A lysine projecting from a helix, beside a tyrosine-rich sheet, marked the binding site on the DUF4367 domain-containing protein of Eubacterium cellulosolvens. The binder was a 114-residue nanobody. All structures and changes in binding described here were computed rather than measured.

Target sequence: MKKKHFKTAVCAALIGSMLLASGCGDTKAVEASEFKTAMKKLGLEINDQSAEYKDQGADAVIVGYVKDEYQMELYHFKEKEQADQTYTKLTDQLIEGYEGTDGYSIEKKQANNKNTAVVTGDGNYFEAVLIDTTLVYGVTSNGSEHKDEIKKAFDEIGY

Starting nanobody sequence: QVQLVETGGGLVQPGGSLRLSCTASGFTFSNYDTTWYRQAPGKQRELVAVIRSSSNITNYTDSVRGRFTISRDNTKNMVYLQMNSLKPEDTAVYYCNVLFLDSWGQGTQVTVSS

Folding the sequences together gives this model.
């Protein structure tokens, strides 16, 4: 008992000190301004839609895009519950829409405060990352040649 | 108050065509990713097509690819679903929606019957 719990207790003792520090395994959510800067650096056009969404519980909505190729979206929600619900709706819609299609796959991962879902199907690539109240969502056109651009965009914001 | 209204459904023979329209009050479609869904009796609602707000990327489920086209007319604040080569399995109530909206319109019935 203490042996297995000792491994956990050793991590808990260190984590007990580091529970005051959110950096133990946690990922920092990108700020809307950092996201915008990162997308511009990658050559994406920016559409700030924050005013349109203010009554929908989001205080920042930034879209970076390359016309007809791929799009990155950031939503910063005021409340965690709405962020969680929107992430779940998005991922459920992707599963419902693409399950059973050619090339369908889904990968879901939760690590501390970060939730990631990757869905592919019918030559599409979708990636959603929720960290606390910030949702970042990447989508390609059919043909998935822009999957690497989505991944580069997530790398640029430190995801 | 946000409301969605779907129109353009009807009874059509296999191989026929219909064009569905989606209008909204209380918001502007050009700033939203808009999705068409459908629901056949006794089945779960399924995604049909999406049009993205800024990039105008369109995505389709496999069962409608090549037959259906989603489009948007920003001057009329309307989103459309052009449905060609209709099959009996396309029979459903069709709905439009956006990601954050929890309510649904009444939908429009499409019936493909030989």
């Amino acid at each position: 008992m203490k042996k297995k719990h000792f491994k956990t207790a050793v991590c808990a003792a260190l984590i007990g000190s580091m529970l005051l520090a959110s950096g133990c395994g946690d990922t920092k959510a990108v700020e809307a301004s950092e996201f915008k800067t990162a997308m511009k650096k990658l050559g994406l056009e920016i559409n700030d839609q924050s005013a349109e969404y203010k009554d929908q519980g989001a205080d920042a909505v930034i879209v970076g895009y390359v016309k007809d190729e791929y799009q990155m979206e950031l939503y910063h929600f005021k409340e965690k519950e709405q962020a969680d619900q929107t992430y779940t709706k998005l991922t459920d819609q992707l599963i419902e829409g693409y399950e059973g299609t050619d090339g369908y796959s889904i990968e879901k991962k939760q690590a501390n405060n970060k939730n990631t879902a990757v869905v592919t199907g019918d030559g599409n690539y979708f990636e959603a990352v929720l960290i606390d109240t910030t949702l970042v969502y990447g989508v390609t056109s059919n043909g998935s040649e822009h999957k690497d651009e989505i991944k580069k965009a997530f790398d640029e914001i430190g995801y | 108050q946000v409301q969605l209204v779907e129109t353009g459904g009807g009874l059509v023979q296999p191989g026929g065509s219909l064009r569905l329209s989606c209008t909204a009050s209380g918001f502007t479609f050009s700033n939203y990713d808009t999705t068409w869904y459908r629901q056949a009796p006794g089945k779960q609602r399924e995604l049909v097509a999406v049009i993205r707000s800024s990039s105008n990327i369109t995505n389709y489920t496999d069962s409608v690819r090549g037959r259906f086209t989603i489009s948007r007319d920003n001057t009329k604040n309307m989103v459309y679903l052009q449905m060609n080569s209709l099959k009996p399995e396309d029979t459903a109530v069709y709905y439009c929606n956006v990601l954050f909206l929890d309510s649904w319109g009444q939908g429009t019935q499409v019936t493909v019957s030989s």

Numbering ran sequentially along each chain and followed no antibody scheme. Substitutions were made in the parent sequence, the best nanobody up to that point.

Round 1 substituted S to A at position 55 (CDR2) and L to Q at position 99 (CDR3). The serine had hydrogen-bonded to target Q71, and the leucine had rested against target T86, K89 and L90. With these substitutions, the target was predicted to be held more weakly. A55 kept only its backbone hydrogen bonds, and Q99 made little contact, suggesting that a polar amide suited this partly hydrophobic patch poorly.

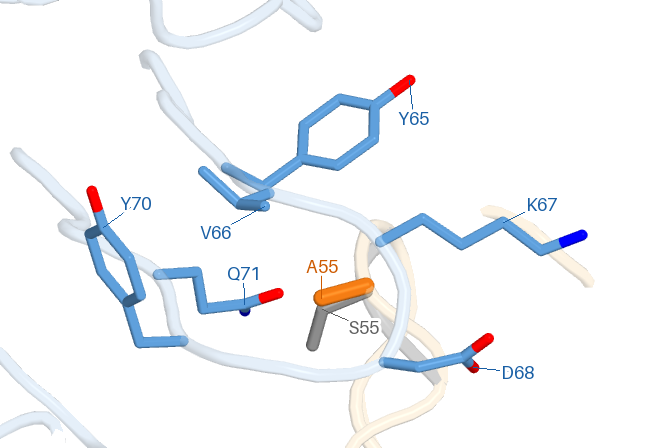
S to A at position 55 near target Y65, D68 and Q71, with the old side chain gray, the new orange and target residues blue. Only one of the repeated predictions is pictured each time, with dashes for its possible hydrogen bonds; some don't hold up in repeat predictions, and the text doesn't count them.

Round 2 substituted N to Y at position 59 (CDR2) and D to Y at position 102 (CDR3). The asparagine had hydrogen-bonded to target N124 and the T140 backbone; the aspartate had no steady partner. Predicted binding was greatly weakened relative to the parent sequence. No reliable complex emerged, leaving the cause unresolved.

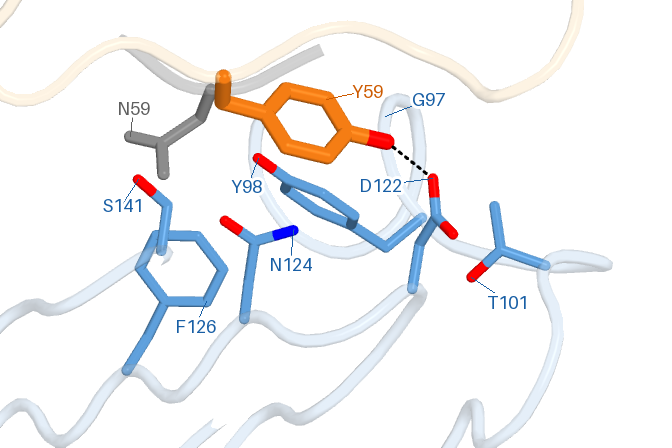
N to Y at position 59, near target N124 and F126.

Round 3 substituted F to L at position 100 and L to D at position 101, in CDR3. The phenylalanine had contacted target Y53, while the leucine had grazed target K89. Once altered, the nanobody was predicted to bind more tightly, and it became the parent sequence. L100 lay against target Y75 and F77, and the D101 backbone hydrogen-bonded to target K89. Leucine may have fitted better among these rings, although neither substitution was tested alone.

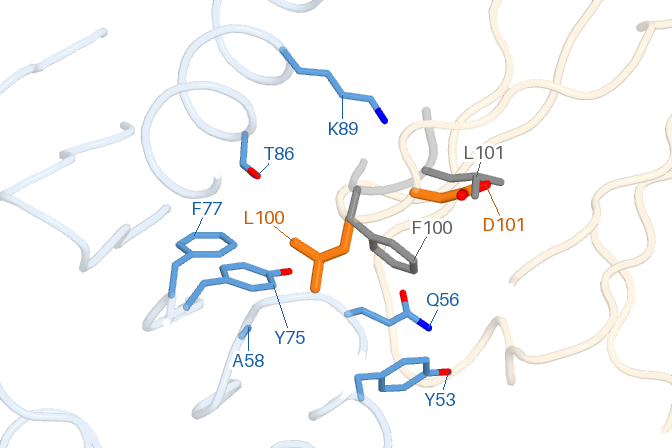
F to L at position 100 and L to D at position 101, near target Y75, F77 and K89.

Round 4 substituted S to D at position 54 (CDR2) and L to Y at position 99. The serine had hydrogen-bonded to target N47 and touched Y65; the leucine had contacted target Y75, T86 and L90. The computed consequence was a large loss of binding. The nanobody could not be placed reliably, so added charge and added bulk both remained possible causes.

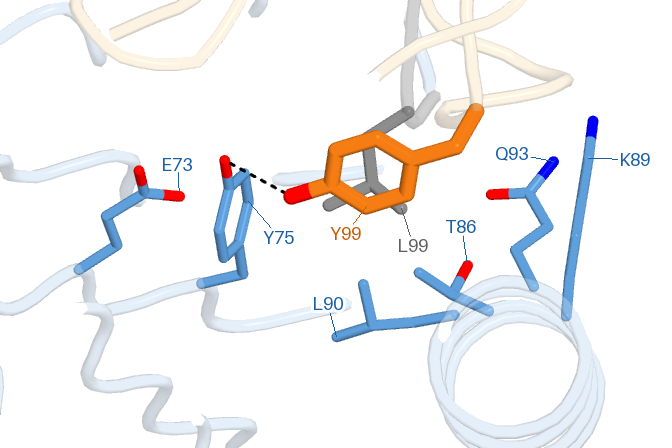
L to Y at position 99, near target Y75, T86 and L90.

Round 5 substituted Y to L at position 32 (CDR1) and L to S at position 100. The tyrosine had leaned on target Y53 and Y75, the leucine on target Y75 and F77. The variant's modelled grip was far looser than before. L32 contacted target E52 and Y53, but S100 merely brushed target Q56. Lost packing against aromatic rings was a likely cause.

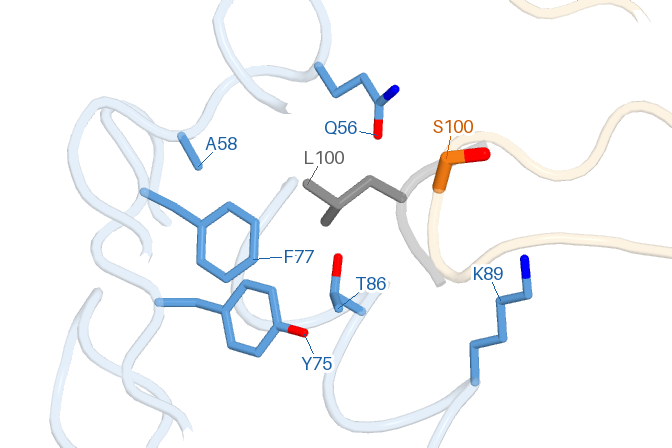
L to S at position 100, near target Q56, Y75 and F77.

Round 6 substituted R to M at position 52 and S to L at position 54, removing CDR2 side chains that had hydrogen-bonded to target Y137 and N47, respectively. The target was expected to be held about equally tightly, and the parent sequence was retained. M52 lay against target Y137 and V139, and L54 against target N47, V63 and Y65. Nonpolar contact may have offset the lost hydrogen bonds.

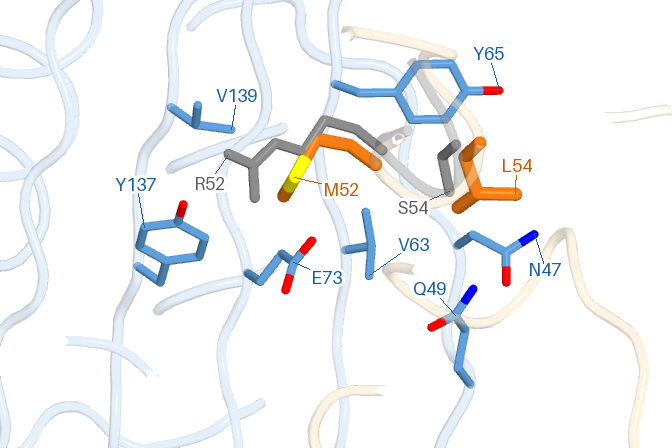
R to M at position 52 and S to L at position 54, near target V63, Y65 and Y137.

Round 7 substituted S to V at positions 54 and 55, whose hydroxyls had bonded to target N47 and Q71, respectively. Binding was computed to be much weaker than for the parent sequence. V54 contacted target N47, V63 and Y65, but V55 kept only Y65, losing even its backbone bonds to target D68 and Q71. Adjacent branched side chains may have distorted the turn.

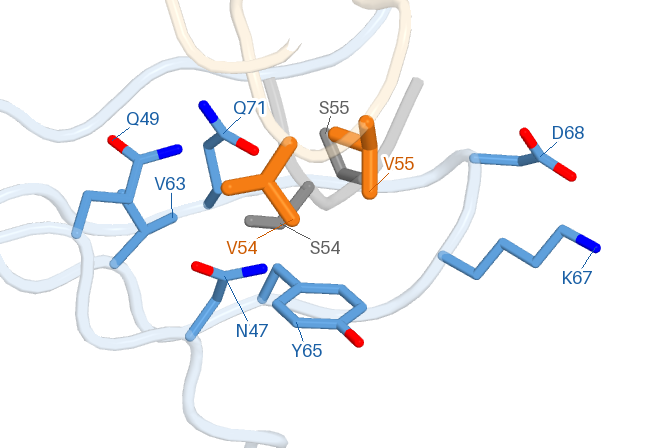
S to V at positions 54 and 55, near target Y65, D68 and Q71.

Round 8 substituted N to V at position 59 and N to R at position 97 (CDR3). The former asparagine had bonded to target N124 and T140; the latter had scarcely reached target K89. So modified, the nanobody was predicted to bind more loosely. V59 touched target F126 but lost both hydrogen bonds, and R97 brought positive charge near target K89. Either could have been costly.

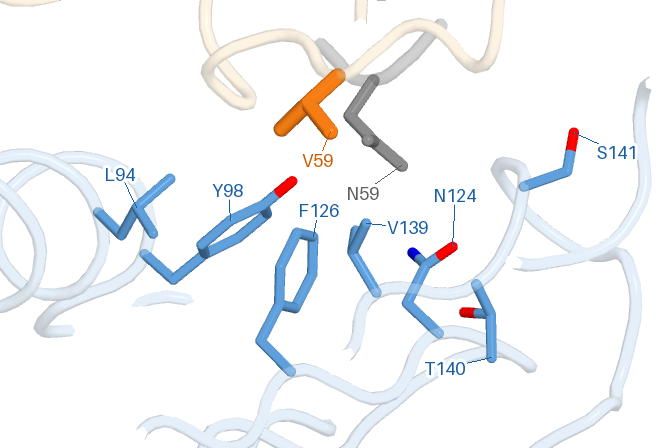
N to V at position 59, near target N124, F126 and T140.

Round 9 substituted S to I at position 54 and D to L at position 101. The serine had bonded to target N47, the aspartate's backbone to target K89. The predicted result was a loss of binding. I54 traded hydrogen bonds for wider packing, while L101 kept the backbone bond. That trade, or removal of negative charge near the lysine, may have been responsible.

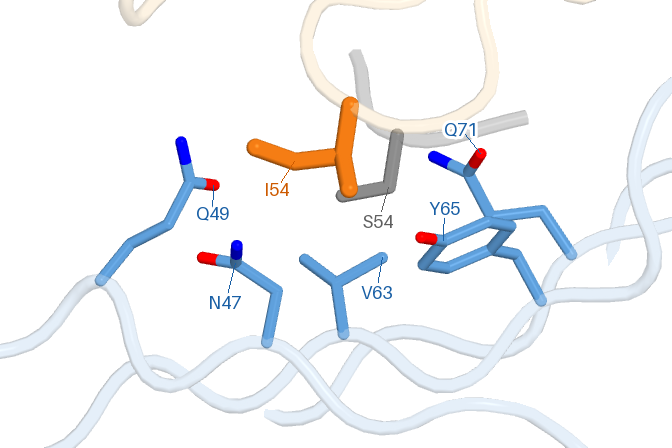
S to I at position 54, near target N47, V63 and Y65.

Round 10 substituted S to D at positions 53 and 54, which had hydrogen-bonded to target Q71 and N47, respectively. The predicted grip was much looser than before. No dependable structure was obtained, but two carboxylates may have been unwelcome on a sheet already bearing target E73.

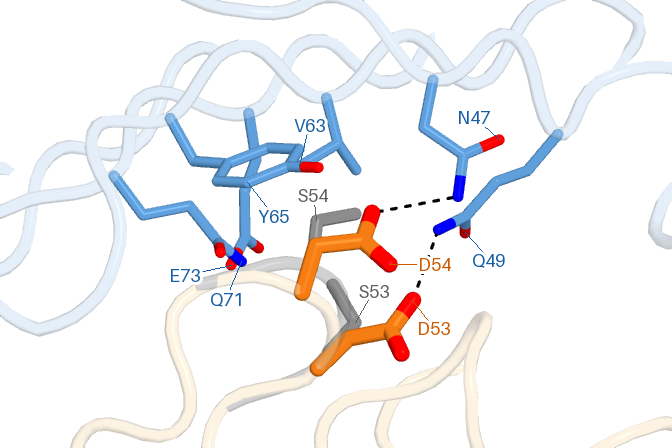
S to D at positions 53 and 54, near target N47, Q71 and E73.

Round 11 substituted S to P at position 53, L to F at position 100 and D to G at position 102. The serine had bonded to target Q71, the leucine had contacted target Y75 and F77, and the aspartate had skimmed target K89. Were these adopted, the target would be held far more weakly, according to the prediction. The binding geometry was too uncertain to show why, though proline and glycine can both reshape loops.

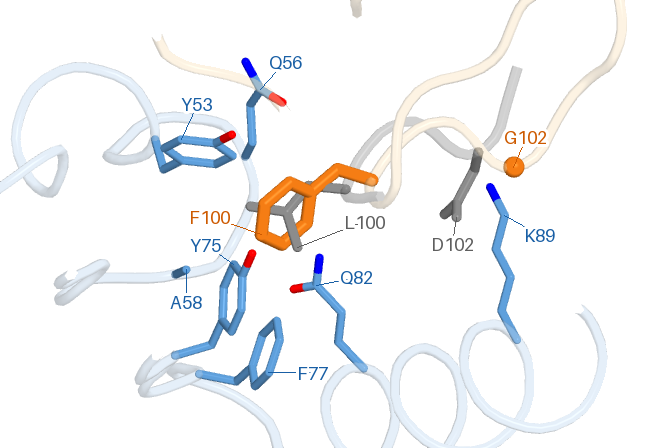
L to F at position 100 and D to G at position 102, near target Y75, F77 and K89.

Round 12 substituted S to A at position 55 and N to K at position 97. The serine had bonded to target Q71; the asparagine had grazed target K89. Predicted binding was essentially unchanged, and the parent sequence stood. A55 preserved its backbone bonds, and K97 found no steady partner. The hydroxyl thus seemed dispensable, pointing to binder Q99 as the likelier liability in round 1.

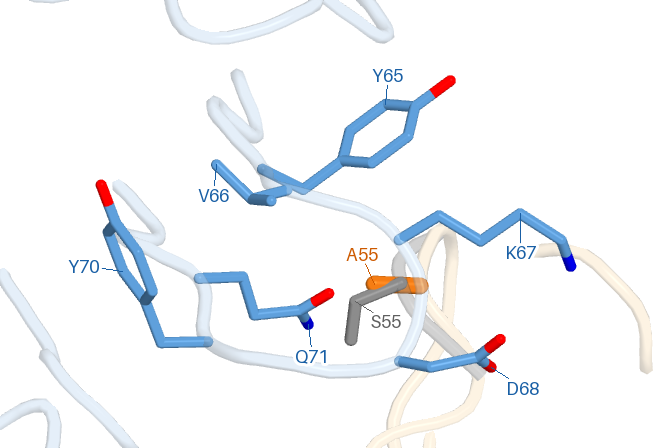
S to A at position 55, near target Y65, K67 and Q71.

Round 13 substituted Y to R at position 32, R to W at position 52 and D to F at position 102. The tyrosine had contacted target Y53 and Y75, the arginine target Y137 and V139, and the aspartate, marginally, target K89. With all three in place, the nanobody was predicted to bind more tightly and became the parent sequence. R32 hydrogen-bonded to target Y53 and Q56, W52 lay against target F126, Y137 and V139, and F102 met target Q85 and K89. Any of these could have contributed.

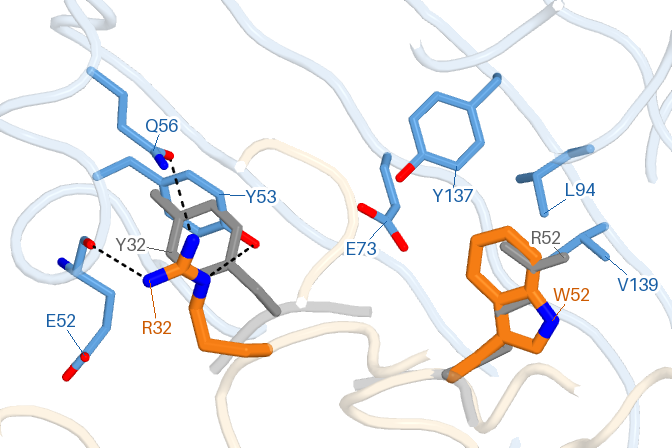
Y to R at position 32 and R to W at position 52, near target Y53, Q56 and Y137.

Round 14 substituted R to Y at position 32 and W to R at position 52. The arginine had bonded to target Y53 and Q56; the tryptophan had covered target F126, Y137 and V139. The computed consequence was a gain in binding, and this variant became the parent sequence. Y32 hydrogen-bonded to target Q56 and the E52 backbone, and R52 to target Y137. Only F102 now differed from the round 3 design, isolating its benefit, which probably came from packing along the target helix.

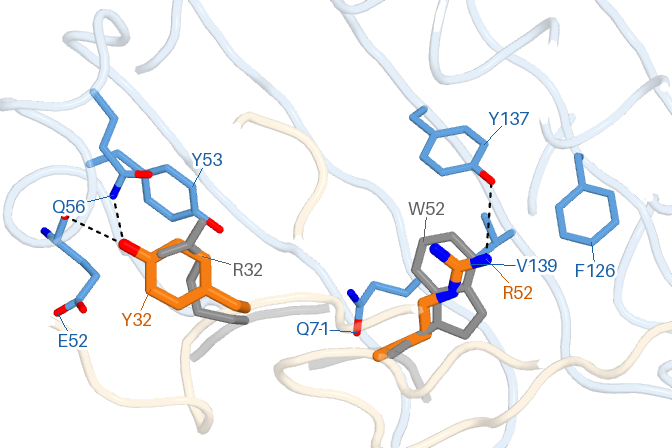
R to Y at position 32 and W to R at position 52, near target E52, Q56 and Y137.

Round 15 substituted N to T at position 56, T to S at position 58 and F to M at position 102. In CDR2, the asparagine had lightly touched target D68, and the threonine target S141 and N142; the phenylalanine had lain across target Q85, T86 and K89. The modelled grip was far looser than before. T56 bonded to target D68 and the S58 backbone to target N142, but M102 contacted only K89. The new bonds apparently could not compensate for losing the ring and several CDR1 hydrogen bonds.

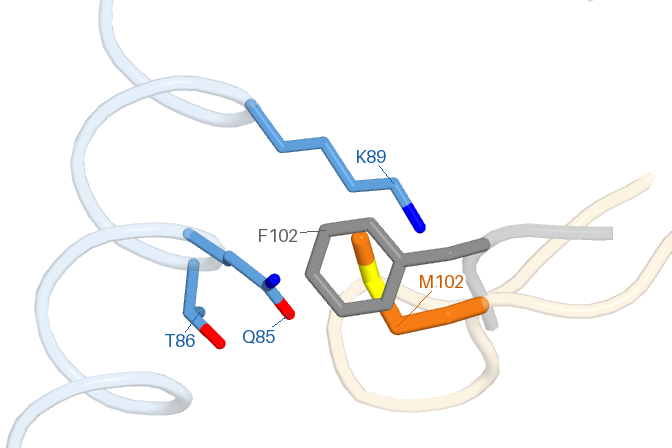
F to M at position 102, near target Q85, T86 and K89.

Round 16 substituted R to M at position 52, S to I at position 54 and L to F at position 99. The arginine had bonded to target Y137 and the serine to target N47 and Q49; the leucine had contacted target Y75, T86 and L90. The target was predicted to be held far more weakly. M52 and I54 packed without hydrogen bonds, and F99 additionally reached target L135. Because similar CDR2 substitutions were tolerated in round 6, bulk at position 99 was suspect, although I54 had also accompanied the loss in round 9.

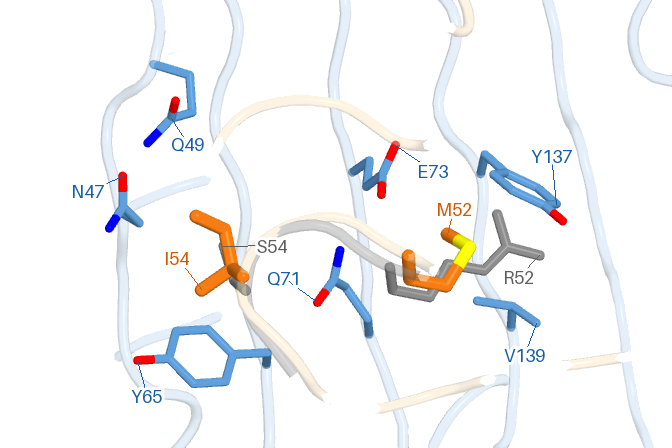
R to M at position 52 and S to I at position 54, near target N47, Y65 and Y137.

The round 14 design was best overall, with predicted binding far better than at the start. It carried F to L at position 100, L to D at position 101 and D to F at position 102.

Final nanobody sequence: QVQLVETGGGLVQPGGSLRLSCTASGFTFSNYDTTWYRQAPGKQRELVAVIRSSSNITNYTDSVRGRFTISRDNTKNMVYLQMNSLKPEDTAVYYCNVLLDFSWGQGTQVTVSS

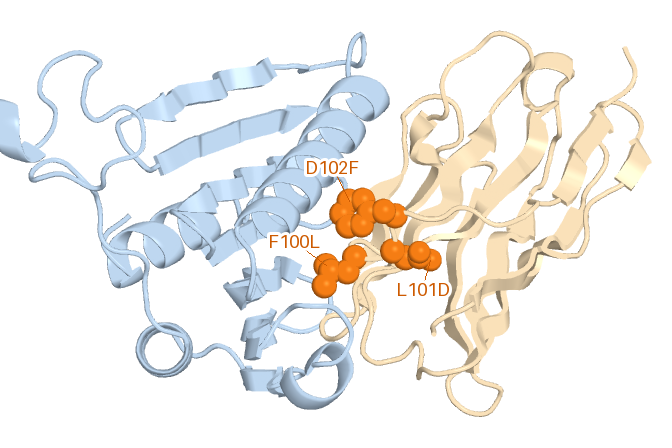
The final complex, with the target pale blue, the nanobody pale orange and side chains differing from the start as orange spheres.

The predictions favored a CDR3 with leucines at positions 99 and 100 against target Y75, F77, T86 and L90, aspartate at 101, and phenylalanine at 102 along the helix. Target K89 was surrounded by hydrogen bonds from binder N97 and the backbone at positions 98, 99 and 101. Elsewhere, they favored hydrogen-bonding side chains at binder Y32, R52 and N59, and small residues at positions 53 to 55, while binder Y37 and I57 supplied contacts that were never varied. Disfavored, though always in combination with other substitutions, were aspartate at 53 or 54, β-branched residues at 54 or 55, polar or aromatic replacements at 99 or 100, and replacement of N59 or F102.